The target is an Afifella protein containing an antitoxin Xre/MbcA/ParS-like toxin-binding domain, and its sequence, possibly a single domain, is: MKNENKALPAKVTVRDDQMDKPTMDEFLASARQLLDQYQRQPHQTPETITTLPGYHEMLEAAVECGLSGPDVELDSEFSCRSPEWIAGASAEERRKWLHSVVRAERWNSEYPMAVLEALEGGQLAALVRGMAVDAPAK

The starting design is an 81-residue minibinder: DEDDEGDDRRRRRLDRELLKFLARRLEKIQEEFVKDVIERVERFAKNGLDIEEFIQRLLGELEFLNRVMERALERFRRRLR

In silico complex, binder last:
Amino acid sequence: MKNENKALPAKVTVRDDQMDKPTMDEFLASARQLLDQYQRQPHQTPETITTLPGYHEMLEAAVECGLSGPDVELDSEFSCRSPEWIAGASAEERRKWLHSVVRAERWNSEYPMAVLEALEGGQLAALVRGMAVDAPAK
Amino acid sequence: DEDDEGDDRRRRRLDRELLKFLARRLEKIQEEFVKDVIERVERFAKNGLDIEEFIQRLLGELEFLNRVMERALERFRRRLR
């Protein structure tokens, strides 16, 4: 009886936002990939940054793993944060910062500066380091 | 005189390039920002969010977007030099 009903699970449709998504590890892997790509080609512009394969993968991972989403508050001062601030920030503050980067890139996709500036200034590297320390490493 | 006329032409050219840059971005910004606002309206209707909170978040998002645009214009202007 229930075997036939499993073919139409209604909760799968509702739970796309709440499914077991890749954890922070997927985001960190994509962010590290982007950092490596930038180190090899550091003279990026808003017109070229989107051609680095890690650019879109990292932004998509942030959304898919729930670090960025409609329920996350913007950090109105995200563009003024130093790498030192990010390193000392709480996990919630880092999440708001990352969400603000994602939204800035989405809303200004024709001249994307937020990721580029975070690479140029060291903020993305600081974010990755800070999030890695927060992750359980046993 | 000739030097002032040349400077005026250069300034008008730079202003025209900045206006074209802004016009292109405004079109795309309208698309993406409006999509996010519509999504928030739908969540408001579904979750019963307070209208005062909705308005305050929208105003904050508009201020955020303005800062993003200002920084983009500044960076683009430096490129034109």

Two binder helices lie across the site. At its center, the target offers W107 beside L74, F78 and A104, with R103 and R106 adding positive charge. Target P70 and D71 sit on one flank, and Y111, M113 and the acidic E117 and E120 on the other. None of these binders has been made or assayed, so every structure and binding effect is a prediction. Each mutant is compared with the parent, the best design so far.

## Mutant 1: I29V and R75L

Binder I29, in helix 1, grazes target W107 and N108. Binder R75, in helix 2, rests against target Y111, M113 and L116 and forms salt bridges with E117 and E120. The mutant is expected to be a much weaker binder. It cannot be placed reliably on the target, so blaming the lost charge is only a guess.

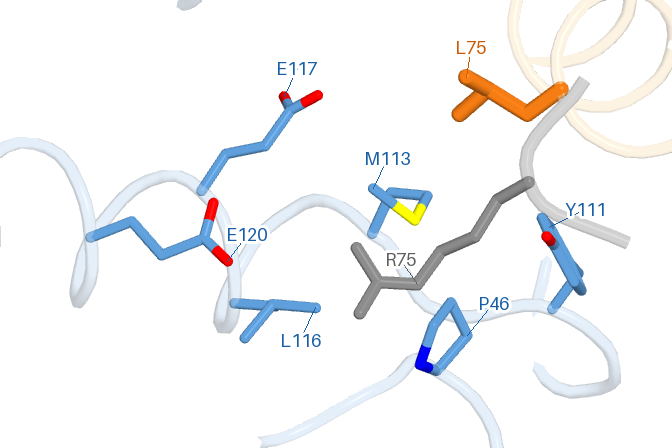
R75L is shown near target Y111, M113, E117 and E120, with the old side chain gray, the new one orange and target residues blue. Throughout, dashed lines are the polar contacts of just the one model drawn; the text goes by what most predictions agree on, which may be fewer bonds.

## Mutant 2: R25I and R43Y

In binder helix 1, R25 lies against target E110 and Y111, while R43 touches target P70 and pairs with D71. Together the changes are expected to give a stronger binder, and both carry forward. The isoleucine only brushes target N108 and E110, while the tyrosine covers P70 and D71. An aromatic ring may suit the proline, though either change could be responsible.

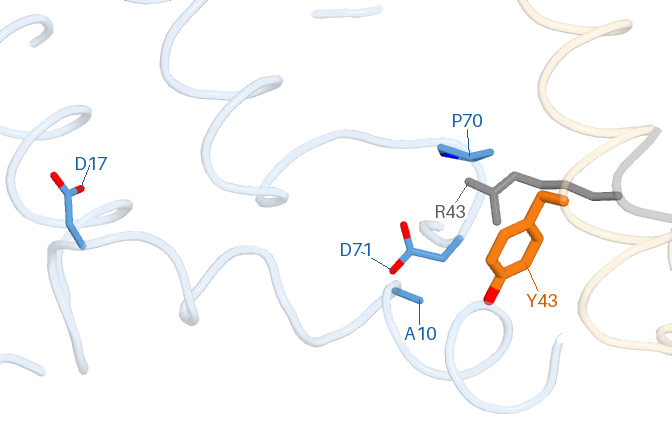
R43Y is shown with target P70 and D71.

## Mutant 3: F33V

Binder F33, in helix 1, sits against target W107. With valine there, the design is expected to be a weaker binder. Valine still reaches the tryptophan but probably covers less of its broad ring.

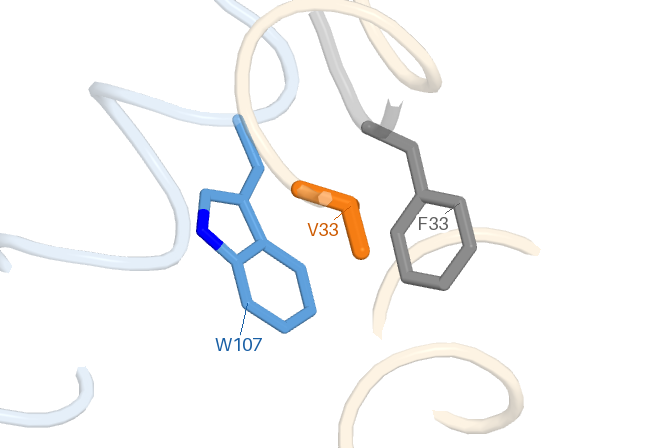
F33V is shown beside target W107.

## Mutant 4: E32N and F33V

The same valine now comes with a change at binder E32, which leans on target R106 and W107. Again a weaker binder is expected. The asparagine keeps both contacts and hydrogen-bonds to the R106 backbone, apparently without making up for the missing phenyl ring.

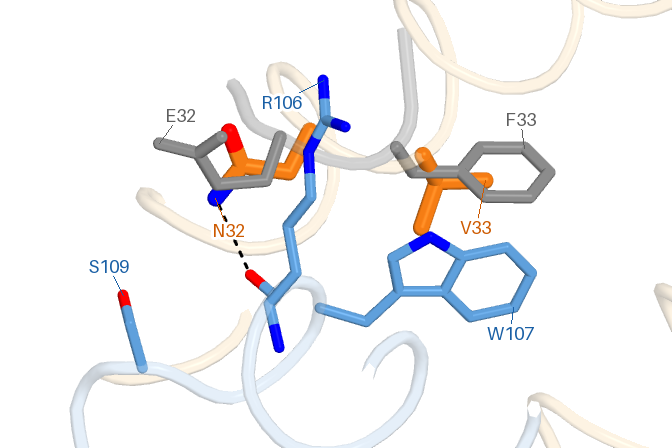
E32N and F33V are shown with target R106, W107 and S109.

## Mutant 5: D36R

Binder D36, in helix 1, forms salt bridges with target R103 and R106 and a hydrogen bond to W107. Reversing its charge is expected to make a far weaker binder. The new arginine sits close to both target arginines, so repulsion probably replaces attraction.

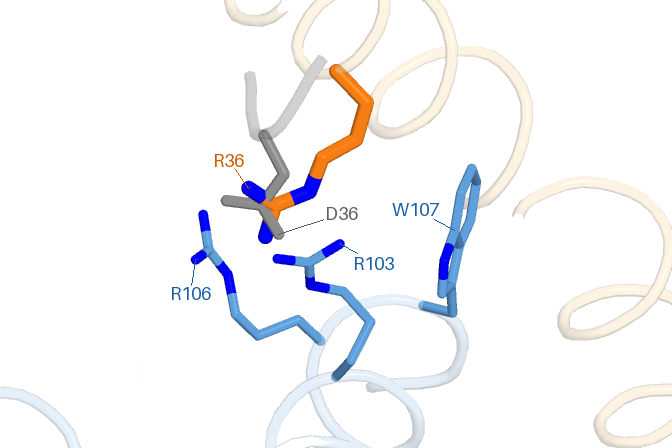
D36R is shown with target R103, R106 and W107.

## Mutant 6: F64N

From helix 2, binder F64 nestles among target L74, F78, S100, A104 and W107. This mutant is expected to be a weaker binder. Asparagine hydrogen-bonds to the backbone of target D75, but retains only F78 and W107 of the old partners. A small polar group seems a poor filler for this largely hydrophobic pocket.

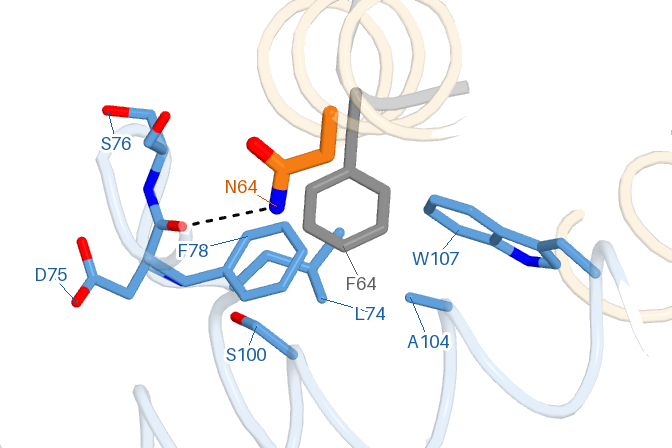
F64N is shown among target L74, D75, F78, A104 and W107.

## Mutant 7: V68Y and F76L

Further along helix 2, binder V68 touches target A104 and N108, and binder F76 meets target Y111. A much weaker binder is expected from the pair. The tyrosine adds target F78 and M113, and the leucine keeps Y111, but binder F64 loses target A104. The bulky tyrosine may crowd the center, although losing the ring at 76 could also matter.

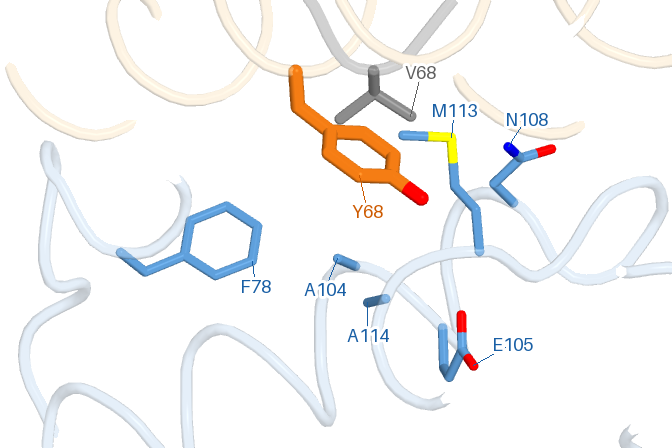
V68Y is shown with target F78, A104, N108 and M113.

## Mutant 8: A72F

Binder A72, in helix 2, scarcely reaches target N108, Y111 and M113. The phenylalanine version is expected to be a stronger binder and becomes the parent. Its ring settles against Y111 and M113, probably filling space that alanine leaves empty. Binder I29 also gains packing with target W107 and N108, though binder D36 loses its hydrogen bond to W107.

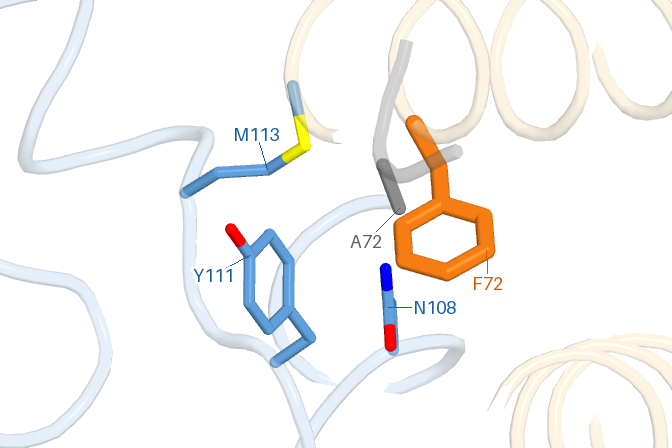
A72F is shown with target N108, Y111 and M113.

## Mutant 9: R16E and L65A

Binder R16, in helix 1, has no lasting contact with the target, while L65, in helix 2, touches target W107. The result is expected to be a far weaker binder. Alanine still meets the tryptophan, presumably burying less of it, but an effect of the charge reversal at 16 cannot be excluded.

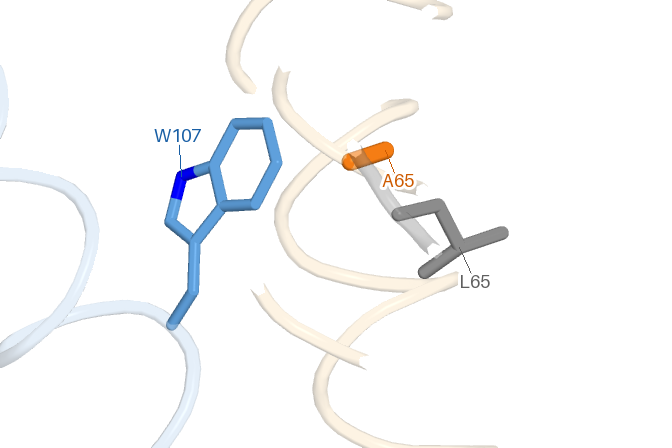
L65A is shown beside target W107.

## Mutant 10: D36E and F76T

In the parent, binder D36 pairs with target R103 and R106, and binder F76 lies on target Y111. Changing both is expected to yield a much weaker binder. Glutamate preserves the salt bridges, whereas threonine loses its hold on Y111 and neighboring binder R75 sheds some packing. That points toward position 76, without isolating it.

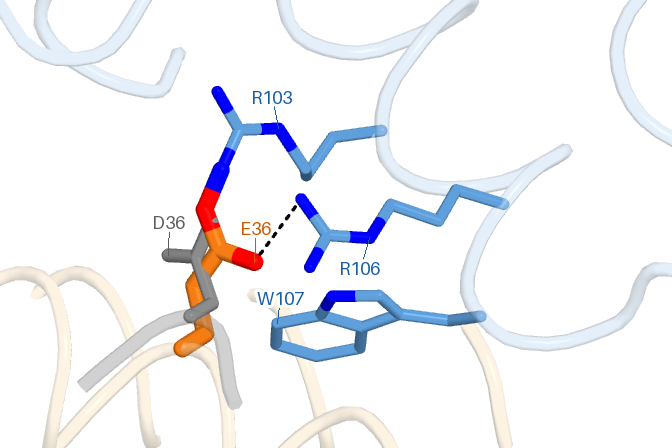
D36E is shown with target R103, R106 and W107.

## Mutant 11: L65F and V68I

Binder L65 touches target W107, and binder V68 touches target A104. With both enlarged, the mutant is expected to be a far weaker binder. The phenylalanine keeps W107, and the isoleucine reaches target F78, A104 and W107. These contacts do not explain the drop, though crowding is possible.

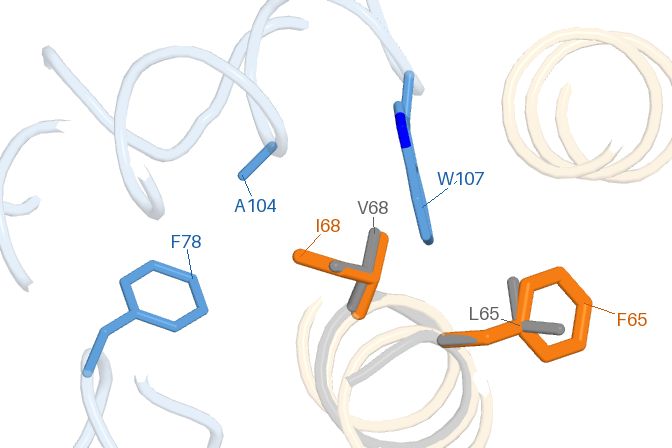
L65F and V68I are shown with target F78, A104 and W107.

## Mutant 12: F33V

Binder F33, still against target W107, changes to valine in a parent that now carries F72. Here a much weaker binder is expected. Valine keeps touching W107, but binder I29 no longer does, suggesting that the phenyl ring supports the packing around it.

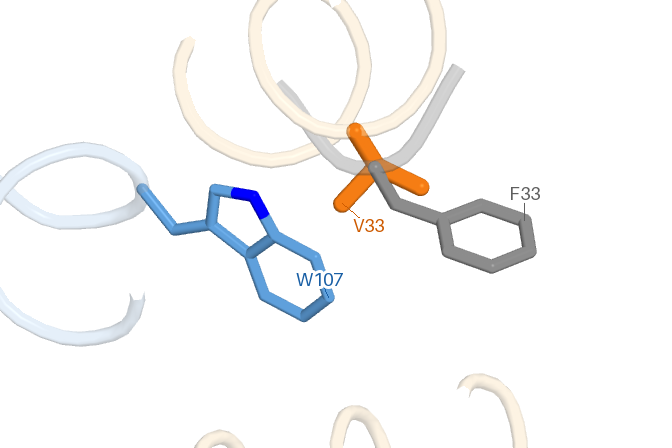
F33V is shown next to target W107.

## Mutant 13: E32I and Y43L

Binder E32 now forms a salt bridge with target R106 and touches W107, while binder Y43 covers target P70 and D71. This mutant is expected to be a far weaker binder. No trustworthy bound arrangement emerges, so the cause could be the lost charge, the lost ring or both.

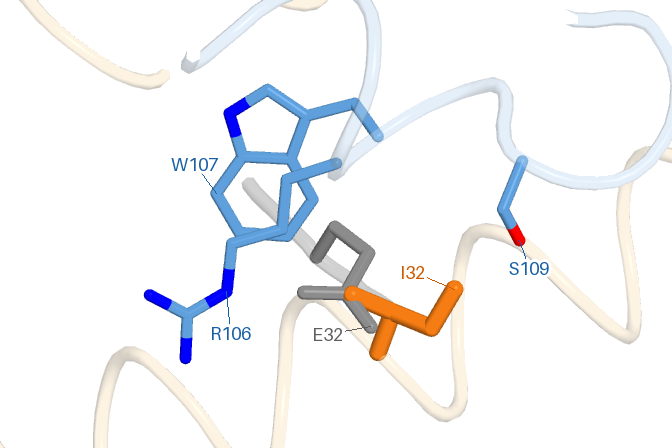
E32I is shown with target R106, W107 and S109.

## Mutant 14: R75N

Binder R75 runs past target M113 and L116 to pair with E117 and E120. Asparagine in its place is expected to make a much weaker binder. Only the M113 contact survives, which suggests that the position needs both reach and positive charge.

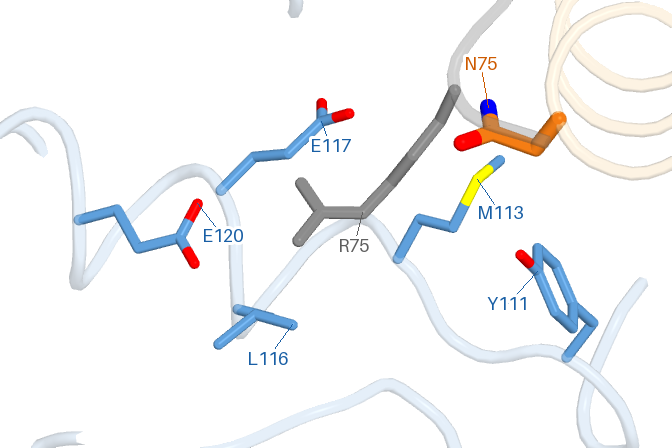
R75N is shown with target M113, L116, E117 and E120.

## Mutant 15: R40V and F76Y

Binder R40, in helix 1, hydrogen-bonds to the backbone of target P70, and binder F76 rests on target Y111. The combination is expected to be a stronger binder, and both changes are kept. Valine only skims P70, but binder R57 now hydrogen-bonds to the target backbone at P70 and V72. Tyrosine preserves the aromatic contact with Y111. The gain may come from either end of the interface.

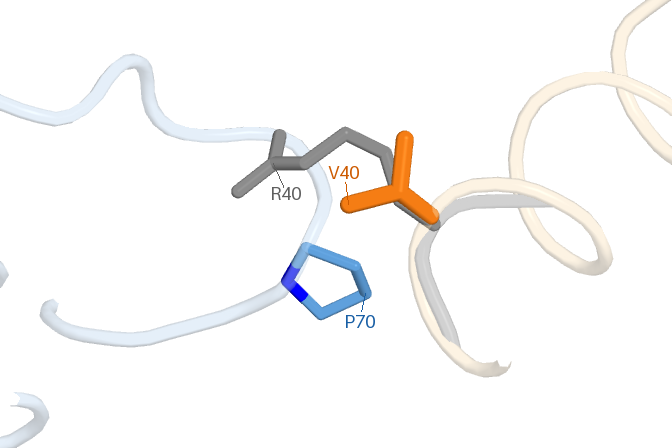
R40V is shown near target P70, with the old binder laid onto the new pose.

## Mutant 16: N47E and R67F

Binder N47, in helix 1, makes no consistent target contact, and binder R67, in helix 2, hydrogen-bonds to the backbone of target S76. The expectation is a weaker binder. The glutamate finds no stable partner, and the phenylalanine touches S76 without that bond. Binder E63 also loses its hydrogen bond to S76, and binder E32 its salt bridge to target R106. These polar losses may account for the decline.

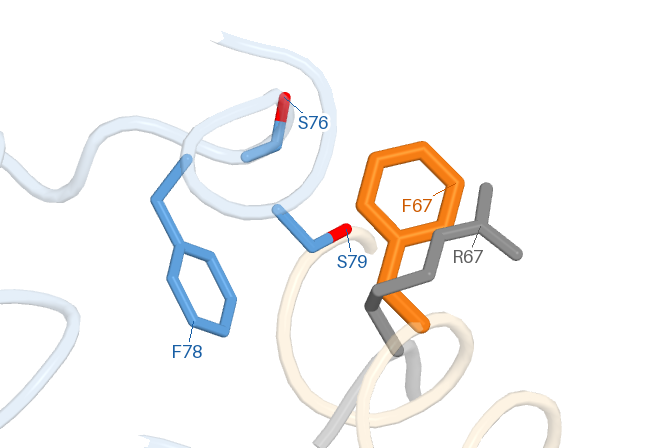
R67F is shown with target S76, F78 and S79.

## The final design and what the target wants

The best design is mutant 15, which carries R25I, R40V, R43Y, A72F and F76Y. It has a confidently modelled interface and is expected to be a much stronger binder than the start.

Its sequence is: DEDDEGDDRRRRRLDRELLKFLARILEKIQEEFVKDVIEVVEYFAKNGLDIEEFIQRLLGELEFLNRVMERFLERYRRRLR

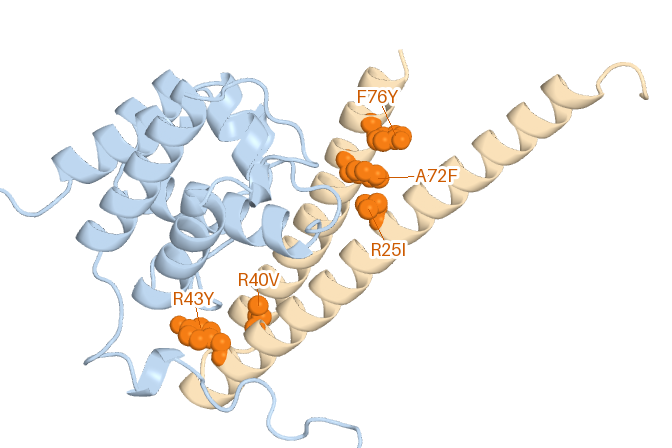
The final complex is shown with the target pale blue, the binder pale orange and side chains that differ from the start as orange spheres.

The predictions favor a close hydrophobic fit around target W107, with phenylalanines at binder positions 33 and 64 and moderately sized aliphatic residues, L65 and V68, beside them. They also favor aromatic rings at binder 72 and 76 against target Y111. Binder Y43 against target P70 looks useful, though the evidence for 43, 65, 68 and 76 comes only from paired changes.

Around this core, the predictions favor complementary charge: acids at binder 36 and probably 32 facing target R103 and R106, and arginine at binder 75 facing target E117 and E120. Hydrogen bonds from binder R57 and R67 to the target's loop backbone also appear worth keeping. They argue against a positive charge at binder 36, a short neutral residue at 75, smaller replacements for the central rings and, less certainly, extra bulk at 68.